# Side-chain swaps in a minibinder against a bacterial acetyltransferase

Target acetyltransferase: MPHAPAPTTVTSIASQSDADAFYALNEEWISRLFTLEEADRAVLSDPFGRIVAAGGDVLVARAPDSGMVLGCIALLAHPDAVFELAKMAVAPAAQGRGIGRRLVAAAVERAHTLGARRLFLGTNSKLAPALHLYEDAGFVRIPRDRLPVADYYARADILMELA

Starting minibinder: SKQEIKEAIEELIALMHITNELKEALNKAIDESGFGEEEKEKMKKKVKAIAKKIRDTLRKLLKILKALDQ

Co-folded model of the target and the binder:
């Protein structure tokens, strides 16, 4: 009997090559739909120092045969065990294959492993296709005054928190 | 060698991940202990401070290794 093909794997960022892919995947959609802000550059240019060494993680989805990074998502650590999902991107050629759903699920599990008490995200109406992925994972919309952080991105017009 | 430096960088990244996981494992152990809530909070503050020192040290070493990789 034929076996199902090996699934994409989701693992923590582990090399400079992974970090380069994280930057490239996110730079594309941010520059195309918005403007690459200094806050974006700070996180994207130094994920080991700005994310992992701060207590967060970056997860990458890898092709099973080649190990090529097909997508990514960041977990940003904030005070008081608050975590933020940010910087999700899936390579255009790999879209429509459930990779975004797998990344969100892996990030939720990883946040629990890292001790998250609250997990939130900000997204934009221009990224509407991702909303059902977040809702399916248990995120619900929240008003901005319920955010656990101050001075959050103005471009985030849809805010969600894991119930 | 250049290959040895790249492998050291990847090992350092792995240590950052392990530090973050260990911090939470210790917090869980503290929560499940028989200590009072005030003592648990003191222990967790200490674990947090130690984890931050480890991560800060690893970040400094990573900067040195990246400079050597050029």
């Amino acid at each position: 009997m034929p076996h199902a093909p090996a699934p994409t794997t989701v693992t923590s960022i582990a090399s400079q090559s992974d970090a380069d892919a994280f930057y490239a995947l996110n730079e594309e959609w941010i520059s195309r739909l918005f403007t690459l802000e200094e806050a974006d550059r700070a996180v994207l240019s130094d994920p080991f120092g700005r994310i992992v060494a701060a207590g967060g993680d970056v997860l990458v989805a890898r092709a099973p045969d080649s190990g090529m990074v097909l997508g990514c998502i960041a977990l940003l650590a904030h005070p008081d065990a608050v975590f933020e999902l940010a910087k999700m991107a899936v390579a255009p050629a790999a879209q429509g294959r459930g990779i975004g759903r797998r990344l969100v699920a892996a990030a939720v599990e990883r946040a629990h492993t890292l001790g998250a008490r609250r997990l939130f995200l900000g997204t934009n109406s221009k990224l509407a296709p991702a909303l059902h992925l977040y809702e399916d994972a248990g995120f619900v919309r929240i008003p901005r005054d319920r955010l656990p952080v101050a001075d959050y991105y103005a471009r985030a017009d849809i805010l969600m928190e894991l119930a | 060698s250049k290959q040895e430096i790249k492998e050291a960088i990847e090992e350092l990244i792995a240590l950052m991940h392990i530090t973050n996981e260990l911090k939470e494992a210790l917090n869980k152990a503290i929560d499940e202990s028989g200590f009072g809530e005030e003592e648990k909070e003191k222990m967790k503050k200490k674990v947090k401070a130690i984890a931050k020192k480890i991560r800060d040290t690893l970040r400094k070493l990573l900067k040195i290794l990246k400079a050597l990789d050029q």

All structures and binding effects described here were computed, not measured.

## 1. Leu62Phe

Leu62, on the binder's second helix, rested against target Phe48 and was swapped for phenylalanine. Predicted binding was essentially unchanged. The new ring met the same Phe48 and found no other partner, suggesting that leucine already supplied the useful hydrophobic contact. The starting design remained the baseline, the design on which the next variant was built.

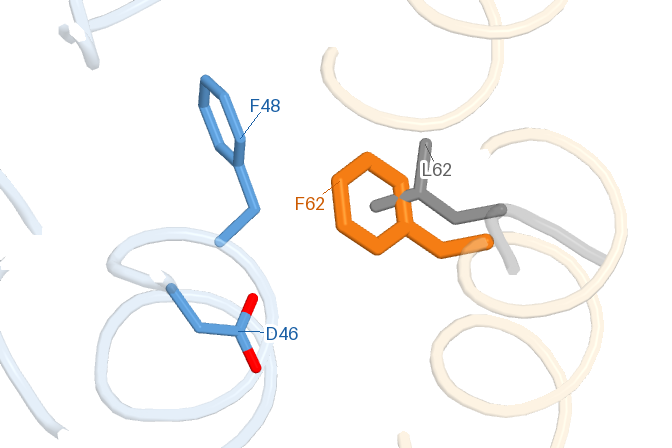
Leu62Phe beside target Asp46 and Phe48, with the old side chain in gray, the new one in orange and target residues in blue. Only one of the repeated predictions is pictured each time, with dashes for its possible hydrogen bonds; the text goes by what most predictions agree on, which may be fewer bonds.

## 2. Glu24Ala

Alanine replaced Glu24 of the binder's first helix, which lay against target Leu114 and Gly115. The swap was predicted to improve binding greatly. Ala24 touched only Leu114. Glutamate had probably paid a price for shedding water without finding a charged partner, whereas a methyl group suits a leucine neighbor. This variant became the baseline.

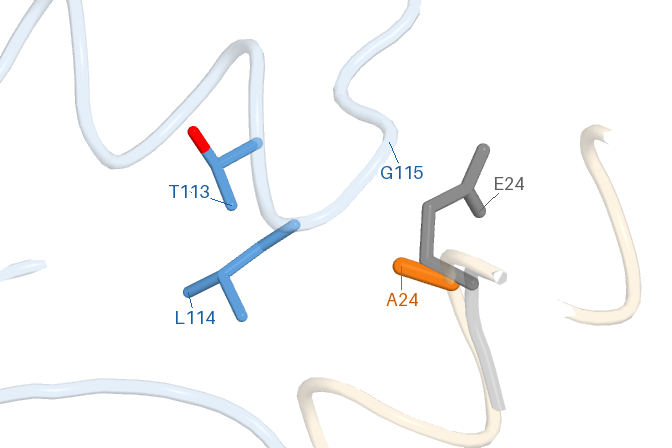
Glu24Ala with target Thr113, Leu114 and Gly115.

## 3. Asn20Met

Binder Asn20, on the first helix, hydrogen-bonded to the backbone of target Val52 and Gly56 and lay against Gly55. With methionine there, predicted binding was far weaker. The binder could not be placed reliably on the target. Methionine lacks the amide that made those hydrogen bonds, so their loss was the likely cause.

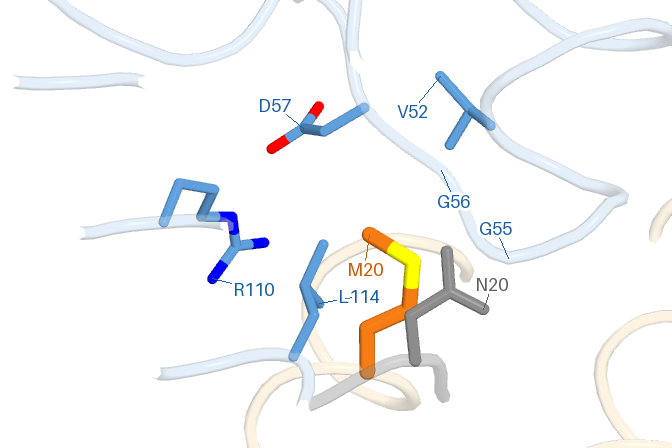
Asn20Met among target Val52, Gly55, Gly56, Asp57, Arg110 and Leu114.

## 4. Ala24Tyr

Tyrosine took the place of binder Ala24, whose sole partner was target Leu114. This was predicted to impair binding. Tyr24 reached target Thr113 and Gly115 as well as Leu114, but wider contact need not mean a better fit. Its bulk and polar hydroxyl may have suited the end of this target helix less well than a methyl group.

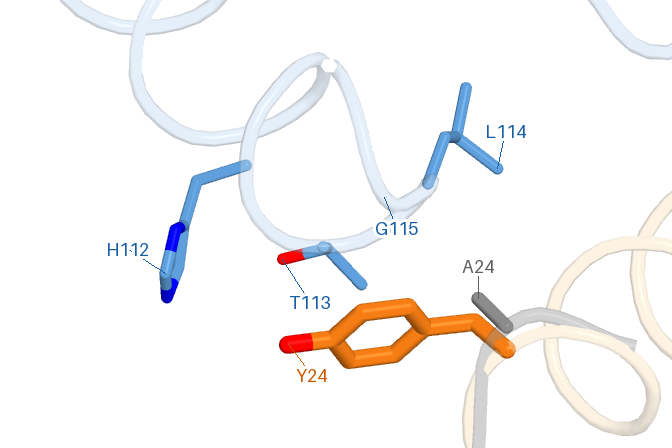
Ala24Tyr next to target His112, Thr113, Leu114 and Gly115.

## 5. Asn20Gln

Binder Asn20, which bridged the backbone of target Val52 and Gly56, was lengthened to glutamine. Predicted binding fell sharply, and no dependable bound arrangement emerged. Glutamine carries the same amide one carbon farther out, so the site appeared to require the right reach as well as the right chemistry.

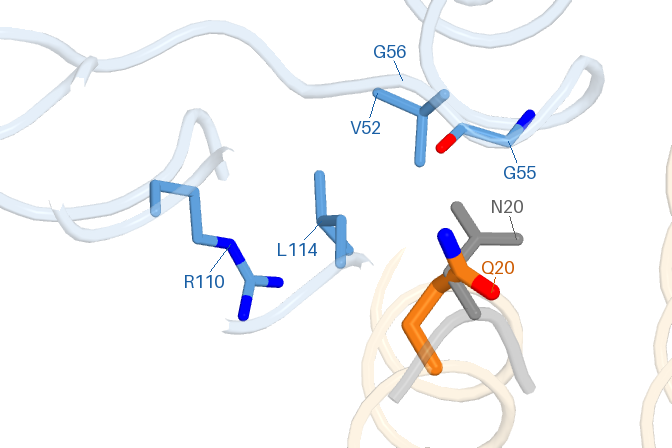
Asn20Gln with target Val52, Gly55, Gly56, Arg110 and Leu114.

## 6. Asn20Tyr

This variant put tyrosine in place of binder Asn20, which nestled against target Val52 and the Gly55–Gly56 loop. The swap was predicted to impair binding severely, and the binder's position became uncertain. A large, rigid ring probably could not reproduce asparagine's close approach to the target backbone.

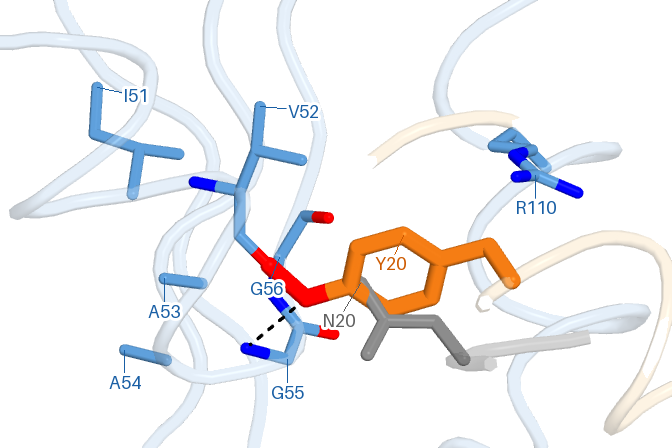
Asn20Tyr beside target residues Ile51 through Gly56 and Arg110.

## 7. Ala24Arg

Binder Ala24, in contact with target Leu114, became arginine. Predicted binding was much weaker. Arg24 touched target Thr113 and Leu114 without forming a salt bridge, and binder Arg59 lost contact with target Ala53. Since glutamate had also fared poorly, an unpaired charge of either sign seemed costly here.

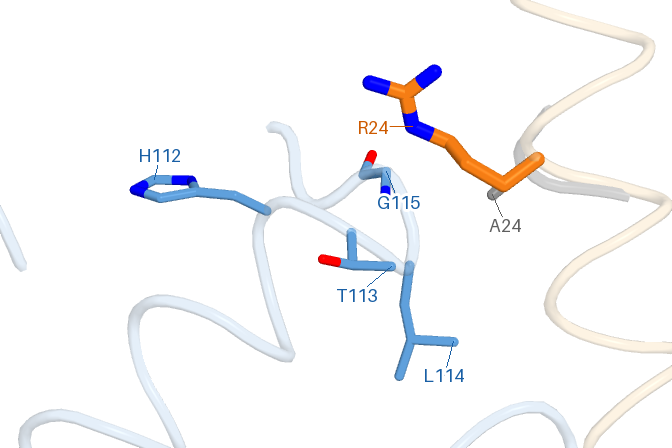
Ala24Arg near target His112, Thr113, Leu114 and Gly115.

## 8. Leu62Phe

Binder Leu62, still resting on target Phe48, was again swapped for phenylalanine, now in the baseline carrying Ala24. Predicted binding stayed about level. Phe62 kept the Phe48 contact, while binder Arg59 no longer touched target Ala53. Either hydrophobic side chain seemed adequate, and leucine was retained.

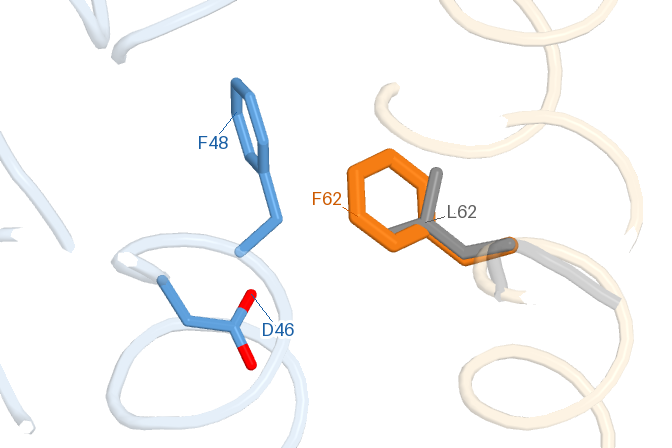
Leu62Phe with target Asp46 and Phe48.

## 9. Glu10Ile

Isoleucine replaced Glu10, which extended from the binder's first helix to target Ser15. The result was weaker predicted binding. Ile10 lost that contact and only grazed target Ala14. A shorter, branched, nonpolar side chain was probably ill suited to reaching the loop's serine.

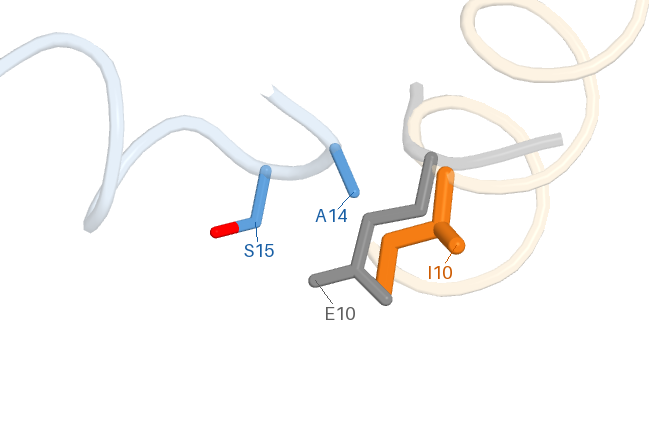
Glu10Ile alongside target Ala14 and Ser15.

## 10. Ala24Asn

Binder Ala24, whose methyl group met target Leu114, was exchanged for asparagine. This was predicted to impair binding heavily. Asn24 still touched Leu114, so the contacts alone did not explain the drop. One possibility is that its amide lost access to water without gaining a hydrogen bond to the target.

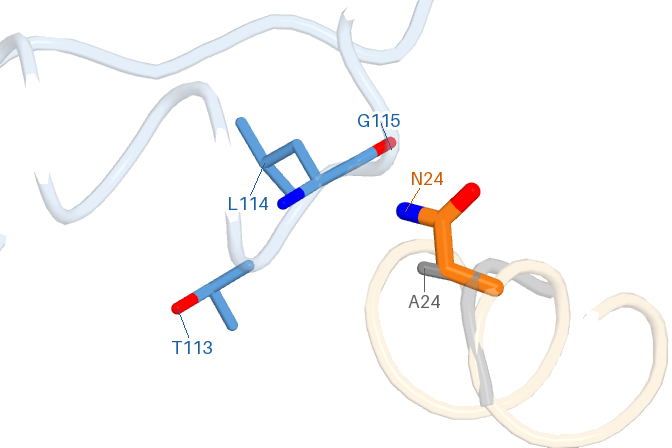
Ala24Asn beside target Thr113, Leu114 and Gly115.

## 11. Ile13Leu

The binder's Ile13, on the first helix, contacted target Ala14, Ser15 and Phe48. Swapping it for its isomer leucine weakened predicted binding. Leu13 kept Ala14 and Phe48, lost Ser15, and gained the target's own Ile13 and Val52, while binder Ile9 newly reached Phe48. With hydrophobicity nearly constant, the position of the branch and the fit against Ser15 may have mattered more than the added contacts.

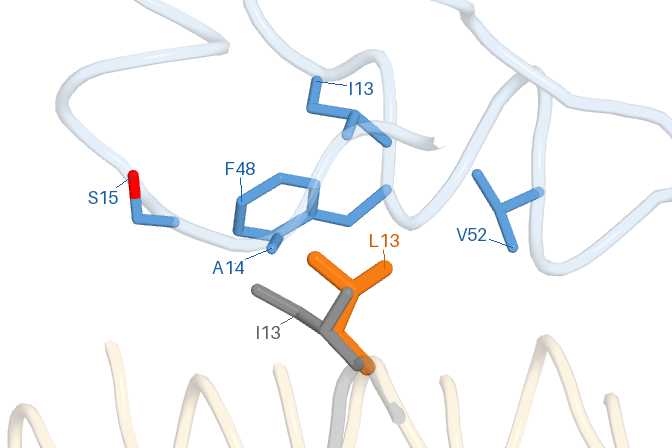
Binder Ile13Leu among target Ile13, Ala14, Ser15, Phe48 and Val52.

## 12. Glu21Asp

Glu21, on the binder's first helix, lay along target Arg110 and formed a salt bridge with it. Shortening it to aspartate made little difference to predicted binding. Asp21 gave up the packing but preserved the salt bridge, suggesting that charge mattered more than length. The baseline kept glutamate.

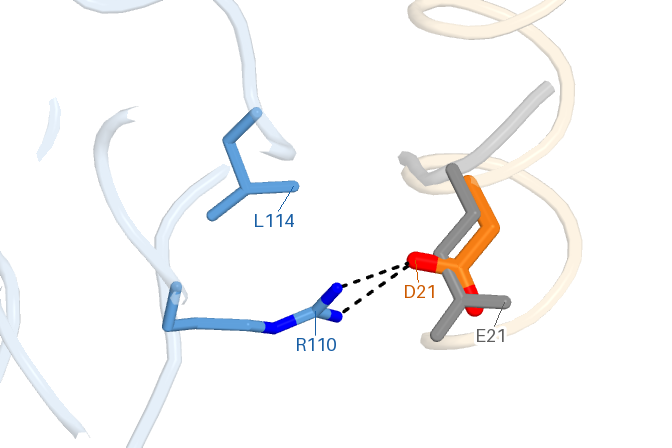
Glu21Asp with target Arg110 and Leu114.

## 13. Ala24Thr

Threonine was substituted for binder Ala24, the neighbor of target Leu114. Predicted binding was far weaker. Thr24 still touched Leu114 and even hydrogen-bonded to its backbone. That bond may not have repaid the cost of taking a hydroxyl out of water, and threonine's branch close to the backbone also tends to destabilize helices.

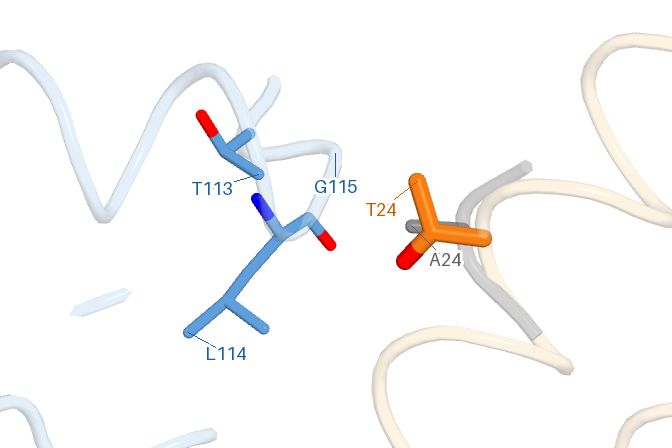
Ala24Thr near target Thr113, Leu114 and Gly115.

## 14. Glu10Ser

Binder Glu10, which leaned on target Ser15, was changed to serine. The swap was predicted to impair binding. Ser10 merely brushed target Ala14, and binder Ile13 also lost its contact with Ser15. Polar and nonpolar replacements had both fallen short, pointing to glutamate's reach, or possibly its charge, as the useful feature.

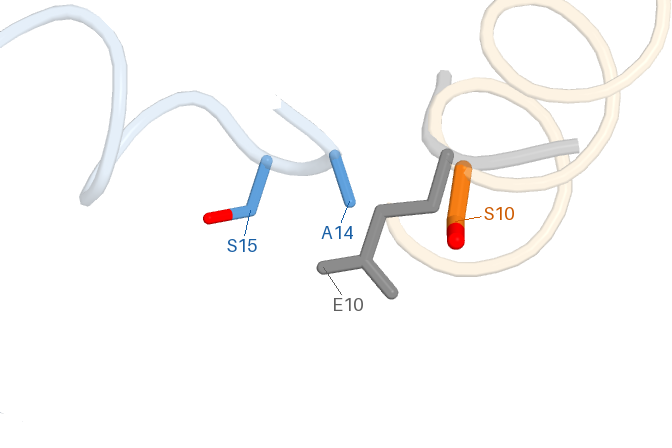
Glu10Ser beside target Ala14 and Ser15.

## 15. Ala24Ser

A swap to serine added a hydroxyl to binder Ala24, which sat against target Leu114. Predicted binding weakened. Ser24 kept that contact and hydrogen-bonded to the backbone of target Thr113 and Gly115. As with threonine, the new bonds may simply have replaced bonds to water, while alanine's nonpolar surface and strong helix preference were sacrificed.

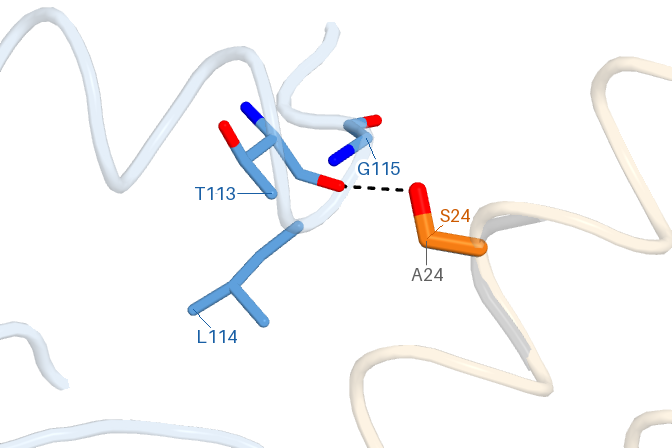
Ala24Ser with target Thr113, Leu114 and Gly115.

## 16. Arg55Pro

Arg55, on the binder's second helix, touched target Ala53 and hydrogen-bonded to its backbone. With proline in its place, predicted binding was about the same. Pro55 maintained the contact without the hydrogen bond. Proline usually strains a helix, and the contacts did not explain this tolerance, though removing arginine may have offset the costs. The swap was not carried forward.

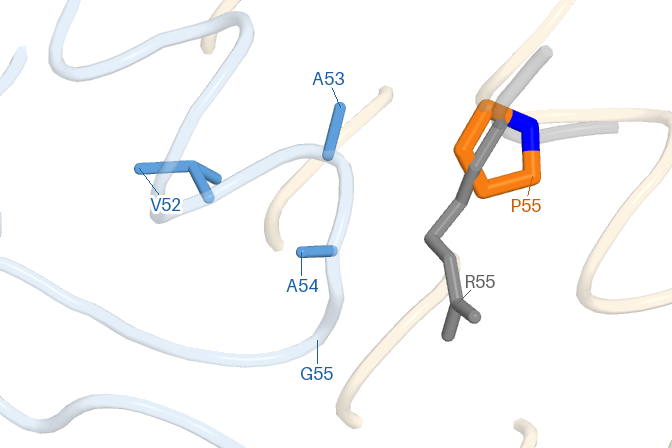
Arg55Pro next to target Val52, Ala53, Ala54 and Gly55.

## 17. Arg55Asn

Asparagine replaced binder Arg55, the hydrogen-bond partner of target Ala53. Predicted binding was stronger. Asn55 preserved both the backbone bond and the packing, although binder Arg59 lost its contact with Ala53 and a hydrogen bond to the backbone of target Gly49. A short, neutral side chain plausibly made the Ala53 bond at less cost in flexibility than arginine, whereas proline could not make it at all. This variant became the baseline.

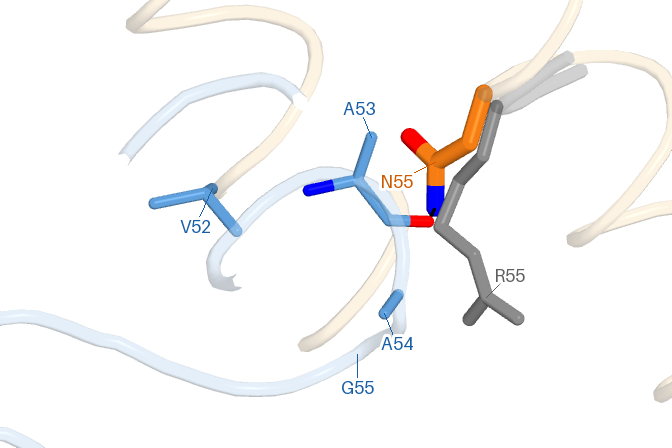
Arg55Asn with target Val52, Ala53, Ala54 and Gly55.

## The resulting design and the target's preferences

The best variant overall combined Glu24Ala and Arg55Asn, and its predicted binding was far stronger than that of the starting design, with a confidently modelled interface.

Final sequence: SKQEIKEAIEELIALMHITNELKAALNKAIDESGFGEEEKEKMKKKVKAIAKKINDTLRKLLKILKALDQ

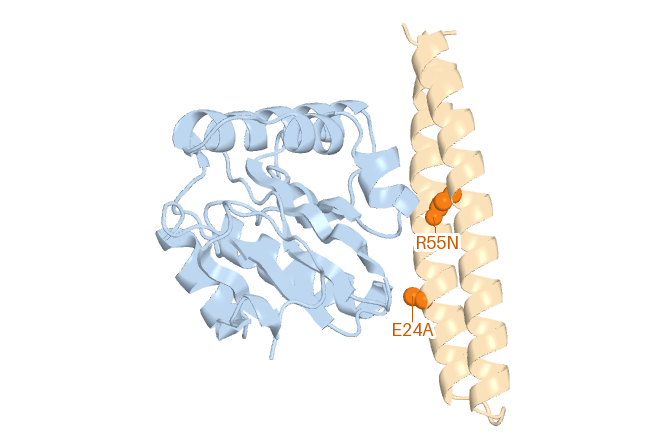
The whole final complex, with the target in pale blue, the binder in pale orange and the side chains from Glu24Ala and Arg55Asn as orange spheres.

The predictions favored short amides where the binder met exposed target backbone: Asn20 against Val52 and Gly56, and Asn55 against Ala53. Binder position 20 tolerated none of the larger residues tried, even glutamine. At position 24, facing target Leu114, they favored small, nonpolar alanine. Serine and tyrosine did worse there, and glutamate, arginine, asparagine and threonine far worse.

Around target Phe48, the predictions preferred isoleucine to leucine at binder position 13 and accepted leucine or phenylalanine at 62. Glutamate was favored at position 10, beside target Ser15, and either acidic residue served at 21, opposite target Arg110. Three other binder residues contributed to the modelled interface but were never varied: Met16 lay on target Phe48, Val52 and Ala53, His17 hydrogen-bonded to the backbone of target Ile13, and Arg59 formed a salt bridge with target Asp46.

Above all, the predictions argued against extra length at binder position 20 and against charge, polarity or bulk at 24, even when a swap there added contacts or hydrogen bonds.